Student: What is the starting design, and how does it sit?

Tutor: It is a nanobody against a bacterial TonB-dependent receptor plug domain-containing protein. Every structure and binding effect here is computed, not measured.

Student: The target sequence is: MRIATPLLALLITACATAGGTGSSRDPSVLTQEEIVEANQLNVLDLIRSDRPHWLRIRGSTSLTQEPEIRVYLDGVHAGGVEMLADIATINVEEIHYYDARQAQYRFGVGHVQGAIEVITKRD

The nanobody starts as: QVQLVESGGGLVQPGRSLRLSCAASGYTFSTNGGAWYRQAPGKQRELVASIFRSGNTVYADSVKGRFTISRDNGKNTVYLQMNSLKPEDTAVYYCNVLFGSYWGQGTQVTVSS

In silico complex, binder last:
């Protein structure tokens, strides 16, 4: 079988350029520019596309630990990751990821899977 | 174009109730959700309550059990029922849409003895 499908197609030059300017310098933050560039309708899909590692659950001692990533909307605890599908990206200024230690420092105990904070536009 | 009109604010004594209304045109709360924020003098604007298109609701800890967000799809209106008002609830209350950067002009709520 000699199908030399020239996979060259676009060798994805698009990805190289987008990565340079559309990416945050802080891997724990999705900036407004990145949110717009990603062109996803809701925050869950945006994170799945651009920061899939934020959604990773570590360890499964679920009966004795908070098993879910905690979601905050403008400083208010909004539930788990499923709530991110309810938040439209057009309303969002920034999204911040906190690992377990960072989330404990910022939000208190009970954040063993970390936290995602969504900050909406002010104006 | 989206227009949001808040009403229902006023001056009340502690322990009393108020009901804020936000009527929308050019935007549908039943399919897009809505929220109430407030800003007290010298403080940052804070989320008070939201109702999502799914029907899920979220409340700030400071208002849980006292405030209730709801919507009337027939009137395309979102409400904030504010019971057991405290002086700490004094602020300008803003209606907001979850699918855009549209805000109302705000309605003043003042709780003073």
């Amino acid at each position: 079988m000699r199908i030399a499908t020239p996979l060259l197609a676009l060798l994805i030059t698009a990805c190289a350029t987008a990565g340079g300017t559309g990416s945050s310098r802080d891997p724990s933050v999705l900036t407004q520019e990145e949110i717009v560039e990603a062109n996803q309708l809701n925050v869950l899909d945006l994170i799945r596309s651009d920061r899939p590692h934020w959604l990773r659950i570590r360890g499964s001692t679920s009966l004795t630990q908070e098993p879910e990533i905690r979601v905050y909307l403008d400083g208010v605890h909004a539930g788990g990751v499923e709530m991110l599908a309810d938040i439209a990206t057009i309303n969002v200024e920034e999204i911040h990821y906190y690992d377990a230690r960072q989330a404990q420092y910022r939000f208190g105990v009970g954040h063993v899977q970390g936290a995602i904070e969504v900050i909406t536009k002010r104006d | 174009q989206v227009q949001l009109v808040e009403s229902g604010g006023g001056l009340v004594q502690p322990g009393r109730s108020l009901r804020l209304s936000c009527a929308a045109s050019g935007y549908t709360f039943s399919t897009n959700g809505g929220a109430w924020y407030r800003q007290a003098p010298g403080k940052q604007r804070e989320l008070v309550a939201s109702i999502f298109r799914s029907g899920n609701t979220v409340y700030a800890d400071s208002v849980k059990g006292r405030f209730t967000i709801s919507r009337d799809n027939g009137k395309n209106t979102v409400y904030l029922q504010m019971n057991s008002l405290k002086p700490e609830d004094t602020a300008v209350y803003y209606c907001n849409v979850l699918f855009g950067s549209y805000w109302g002009q705000g309605t003043q709520v003042t709780v003073s003895s």

Tutor: Numbering runs sequentially along each chain, not by an antibody scheme. In CDR2, Phe52 lies against target Leu73, Met83, Asp86 and Ile87, while Ser54 and Asn56 hydrogen-bond to that aspartate. Framework Tyr37 and Leu47 meet the target around Asp74, and the CDR3 backbone bonds to target Asn91. Each variant carries nanobody substitutions and is compared with the parent, the best design so far.

Student: Is alanine in place of Phe52 a predicted gain, loss or neutral?

Tutor: A large loss. No reliable pose emerges, which suggests that the ring's cover over the target's hydrophobic patch anchors the interface.

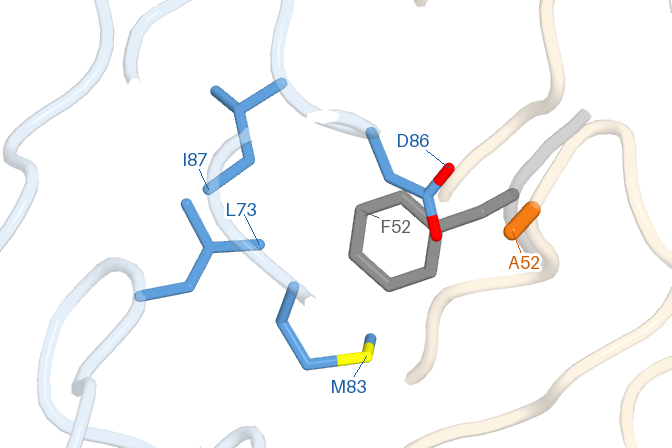
Alanine in place of Phe52, overlaid on the parent's pose near Leu73, Met83, Asp86 and Ile87, with the old side chain gray, the new orange and target residues blue. The close-ups each come from a single predicted structure, whose polar contacts are dashed; the discussion ignores those that don't recur across predictions.

Student: Where does tyrosine in place of Phe52, with glutamate in place of Ser54, land?

Tutor: Far below the parent in predicted binding, with no dependable pose. The hydroxyl may suit the patch poorly, or glutamate may repel target Asp86, which serine bonded.

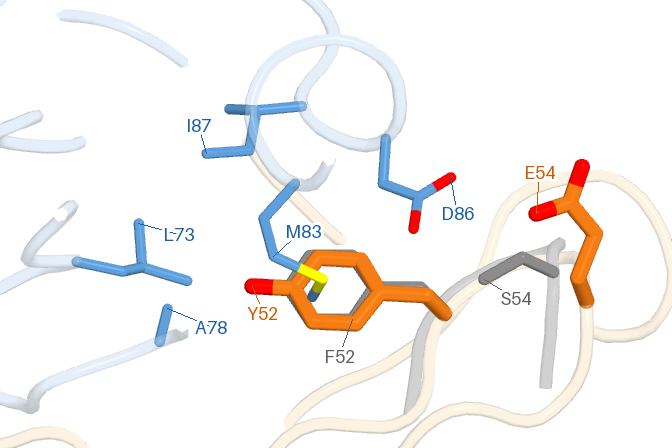
Tyrosine in place of Phe52 and glutamate in place of Ser54, overlaid on the parent's pose near Met83 and Asp86.

Student: Is serine in place of Asn56 predicted to bind more strongly or weakly?

Tutor: More weakly. The shorter side chain loses the bond to target Asp86 and only grazes Met83, so reach probably matters. Binder Phe99 also leaves target Ala88.

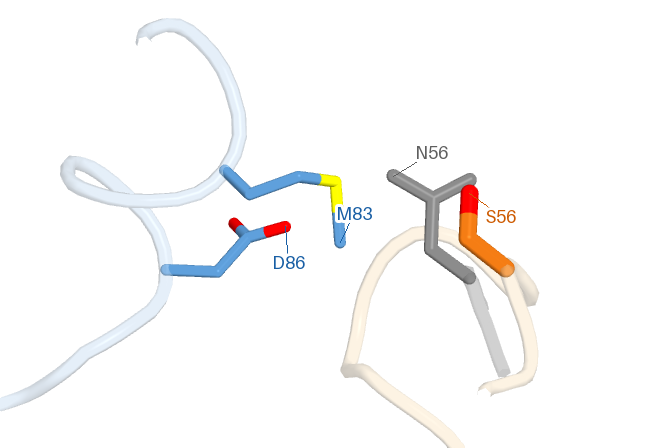
Serine in place of Asn56, near Met83 and Asp86.

Student: If built, would tryptophan in place of Phe52, with lysine in place of Arg53, beat the parent?

Tutor: Probably not; it is predicted to fall short. Tryptophan trades target Leu73 for Ala78, and neither residue at 53 makes steady contact. Binder Phe99 gains contacts, but Ser54 and Asn56 lose their bonds to target Asp86, perhaps displaced by the larger ring.

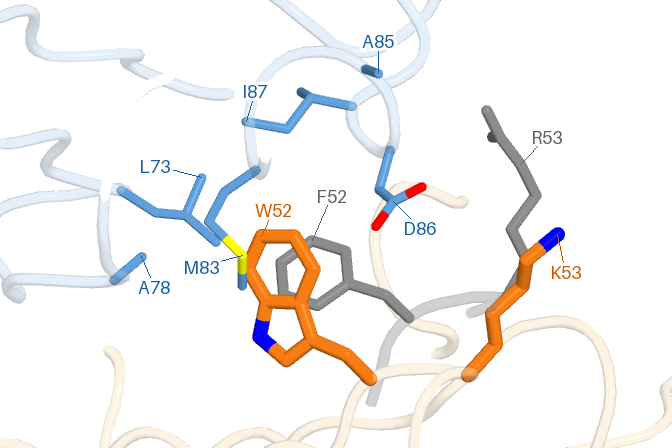
Tryptophan in place of Phe52 and lysine in place of Arg53, near Ala78, Met83 and Asp86.

Student: How would you label lysine in place of Ser101?

Tutor: Neutral, by prediction. This CDR3 position swaps a glancing contact with target Asn91 for one with Asp123, forming no salt bridge.

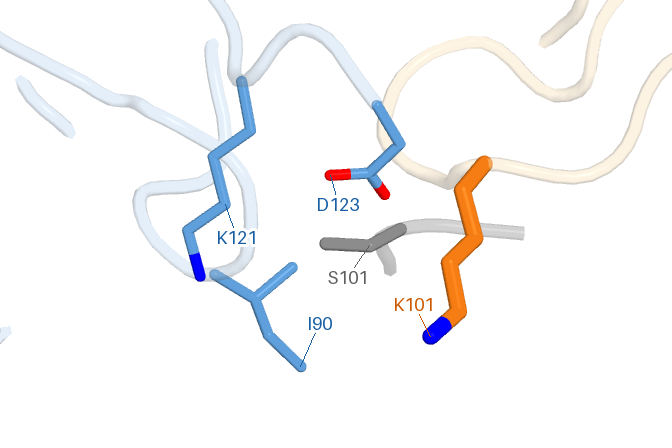
Lysine in place of Ser101, near Ile90, Lys121 and Asp123.

Student: Where do alanine in place of Gly33 and serine in place of Phe99 put us?

Tutor: Above the parent in predicted binding, so both carry forward. Ala33 in CDR1 adds contact with target Asp86, while serine only brushes Ala88, where phenylalanine rested. Binder Arg53 now makes a salt bridge and backbone bond to that aspartate as Ser54 and Asn56 release it, and Phe52 shifts from target Leu73 to Ala78. Neither substitution can be credited alone.

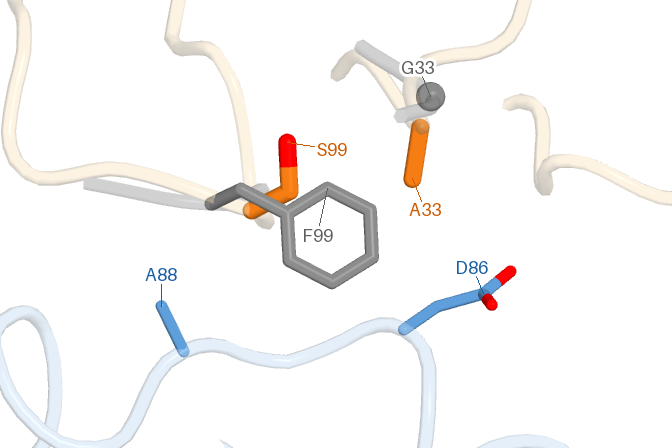
Alanine in place of Gly33 and serine in place of Phe99, near Asp86 and Ala88, with the parent overlaid on the new pose.

Student: Is threonine in place of Val58 stronger or weaker?

Tutor: Stronger, the prediction says, and it becomes the parent. Threonine keeps contact with target Ala78 but drops Val76, while binder Leu47 gains Asp74. A small polar group may suit the edge of this strand, though no new hydrogen bond appears.

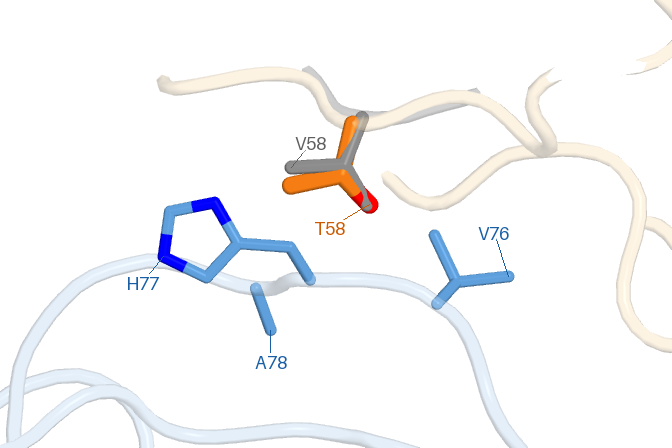
Threonine in place of Val58, near Val76, His77 and Ala78.

Student: Would aspartate in place of Thr28, with glycine in place of Ser99, outdo the parent?

Tutor: Probably not; predicted binding drops. Position 28 makes no steady contact either way. Glycine gains a backbone bond to target Asn91, but framework Arg45 loses the hold it has in the parent on target Lys121 and Arg122, which may outweigh that.

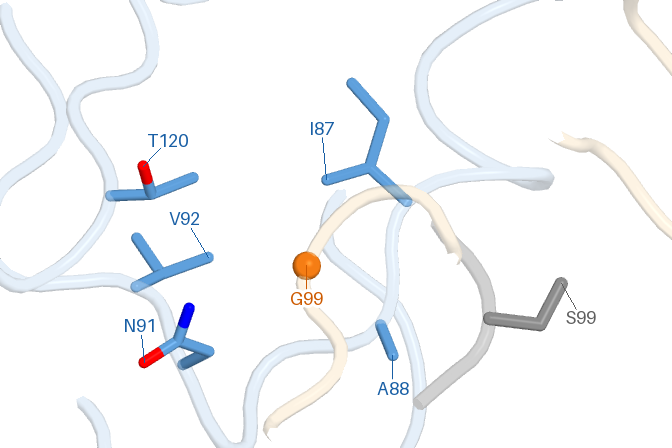
Glycine in place of Ser99, near Ala88 and Asn91, with the parent overlaid on the new pose.

Student: Gain, loss or neutral for leucine in place of Phe52 with aspartate in place of Gly100?

Tutor: A large predicted loss. Leucine keeps target Met83 but loses Ala78 and Asp86, probably covering less than a ring can. Position 100 retains its backbone bond to target Asn91, while binder Arg45 and Leu47 lose contacts.

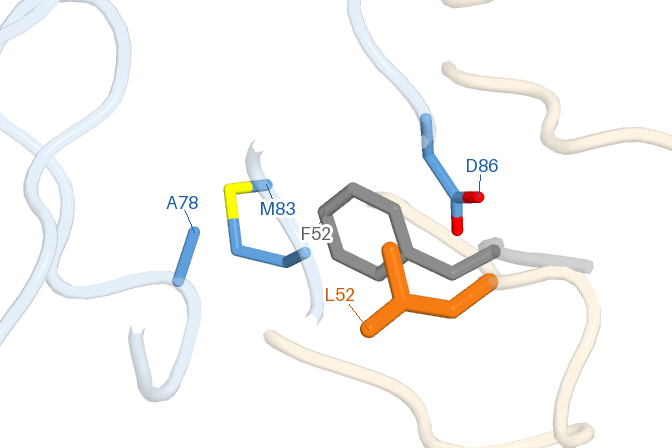
Leucine in place of Phe52, near Ala78, Met83 and Asp86.

Student: Where does serine in place of Tyr59, with valine in place of Leu98, rank?

Tutor: Far below the parent in the predictions. Position 59 skims target Val76 either way. Valine keeps target Leu73 and adds Ile87, but loses leucine's backbone bonds to Ala88 and Asn91, a plausible cause. Binder Ala33 also leaves target Asp86.

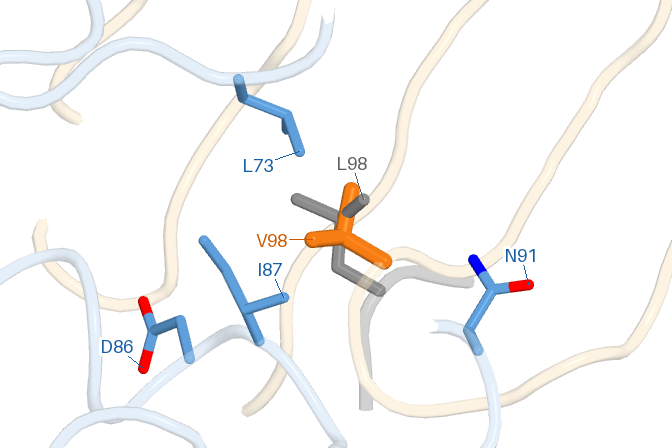
Valine in place of Leu98, near Leu73, Ile87 and Asn91.

Student: Stronger or weaker with histidine in place of Ala33 and phenylalanine in place of Gly100?

Tutor: Much weaker, as modelled. Histidine only grazes target Asp86, and position 100 loses its backbone bond to Asn91, although binder Ser101 picks up bonds there. Either ring may be too bulky.

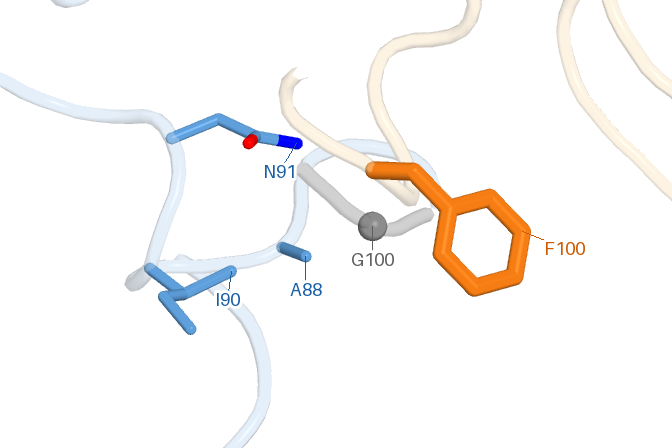
Phenylalanine in place of Gly100, near Ala88, Ile90 and Asn91.

Student: If made, would leucine in place of Phe52, with asparagine in place of Ser99, bind better?

Tutor: Probably not; it is predicted to fall far short. Asparagine adds a backbone bond to target Asp86, but leucine again misses Ala78, and binder Leu47 loses target Asp74. The missing ring is the common suspect.

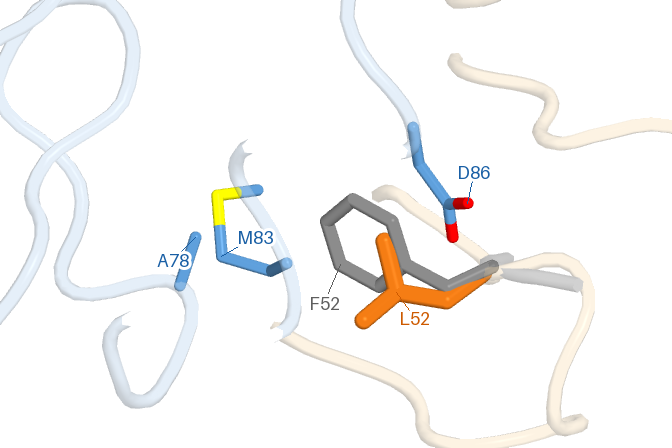
Leucine in place of Phe52, near Ala78, Met83 and Asp86.

Student: What label fits proline in place of Ser101?

Tutor: Neutral in predicted binding. Proline rests against target Ile90, as serine does in this parent, so the position seems tolerant.

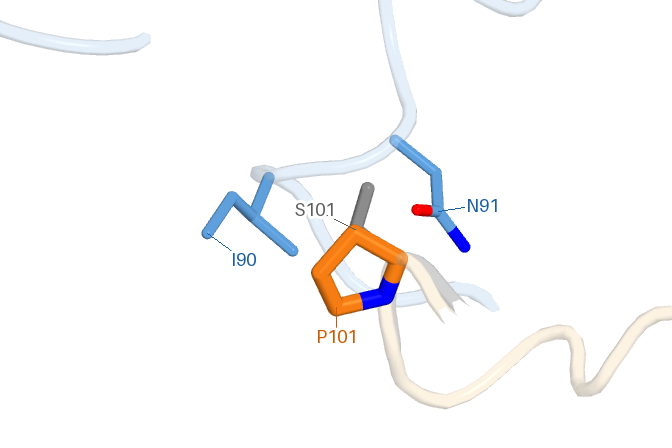
Proline in place of Ser101, near Ile90 and Asn91.

Student: Where does serine in place of Gly100 land?

Tutor: On par, by prediction, so glycine stays. The bond to target Asn91 uses the backbone, which serine also supplies.

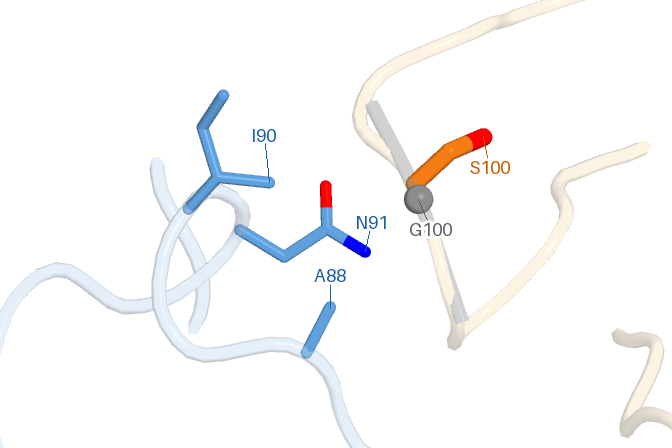
Serine in place of Gly100, near Ala88, Ile90 and Asn91.

Student: Is histidine in place of Thr58 stronger or weaker?

Tutor: Predicted to be much weaker. Histidine leaves target Ala78, bonds to Glu68, Glu82 and the Gly80 backbone, and touches Gly79 and Met83, but in a different pose. The ring may not fit the original arrangement.

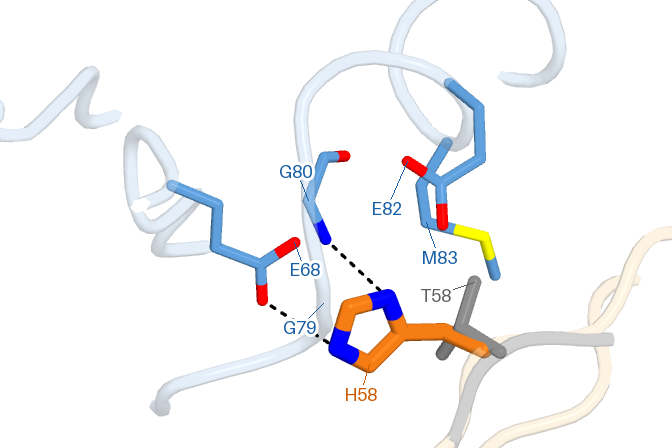
Histidine in place of Thr58, near Glu68, Gly80 and Glu82, with the parent overlaid on the new pose.

Student: Would isoleucine in place of Tyr59, with lysine in place of Ser99, beat the parent?

Tutor: Probably not; predicted binding falls steeply. Position 59 still skims target Val76, and lysine brushes Ala88 while losing a faint contact with Asp86. These small changes don't explain the drop.

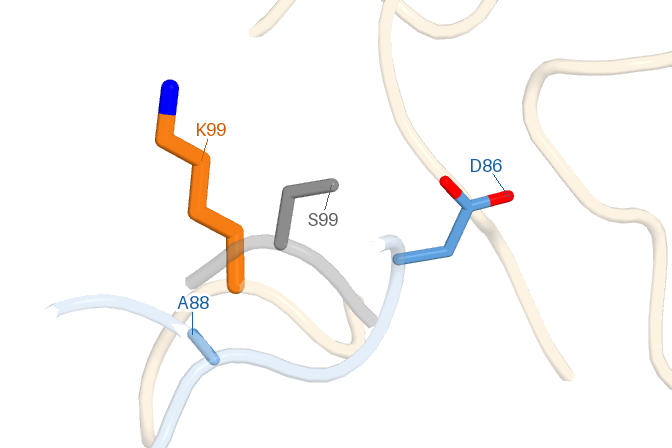
Lysine in place of Ser99, near Asp86 and Ala88.

Student: Gain, loss or neutral for threonine in place of Arg53 with serine in place of Thr58?

Tutor: A predicted gain, and both carry forward. Thr53 gives up arginine's salt bridge to target Asp86 and its bond to the Ala85 backbone, but holds the aspartate through side-chain and backbone hydrogen bonds. Ser58 only grazes target Val76, His77 and Ala78. Compact side chains may seat CDR2 better, though their separate effects are unknown.

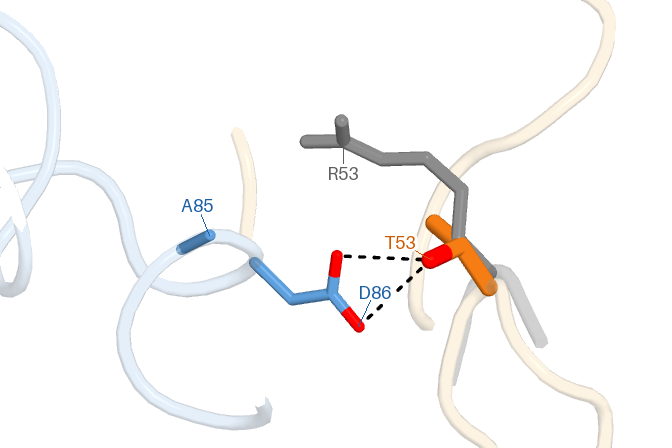
Threonine in place of Arg53, near Ala85 and Asp86.

Student: On this parent, where does serine in place of Gly100 land?

Tutor: On par in predicted binding. The backbone bond to target Asn91 persists, and glycine stays.

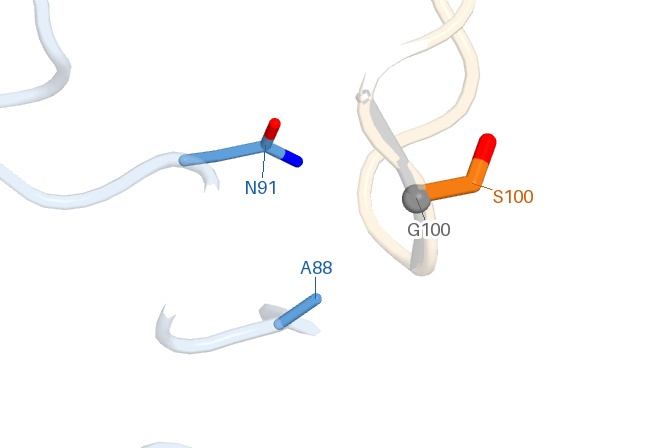
Serine in place of Gly100, near Ala88 and Asn91.

Student: Which design is best overall?

Tutor: The one carrying Ala33, Thr53, Ser58 and Ser99. It is predicted to bind far better than the start, with a confidently modelled interface.

Its sequence is: QVQLVESGGGLVQPGRSLRLSCAASGYTFSTNAGAWYRQAPGKQRELVASIFTSGNTSYADSVKGRFTISRDNGKNTVYLQMNSLKPEDTAVYYCNVLSGSYWGQGTQVTVSS

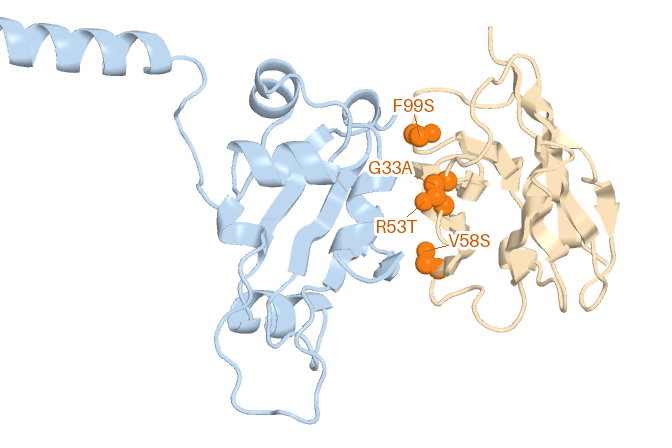
The final complex, with the target pale blue, the binder pale orange and side chains that differ from the start as orange spheres.

Student: What does this target want from a binder?

Tutor: The predictions favor phenylalanine at binder position 52, against target Ala78, Met83 and Asp86, with Asn56 also reaching Met83. Around that aspartate, they favor a small residue at 33 and a compact hydrogen-bond donor at 53. Small polar side chains suit 58 and apparently 99.

They also favor keeping the CDR3 backbone bonded to target Ala88 and Asn91, with leucine at 98 and glycine or serine at 100, while 101 is tolerant. Framework Tyr37 and Leu47 hold the target around Asp74, and Arg45 holds Lys121 and Arg122.

They argue against replacing Phe52, shortening Asn56 or putting histidine at 58. Bulk at 33 or 100 and replacing Tyr59 also look risky, though that evidence comes only from paired substitutions.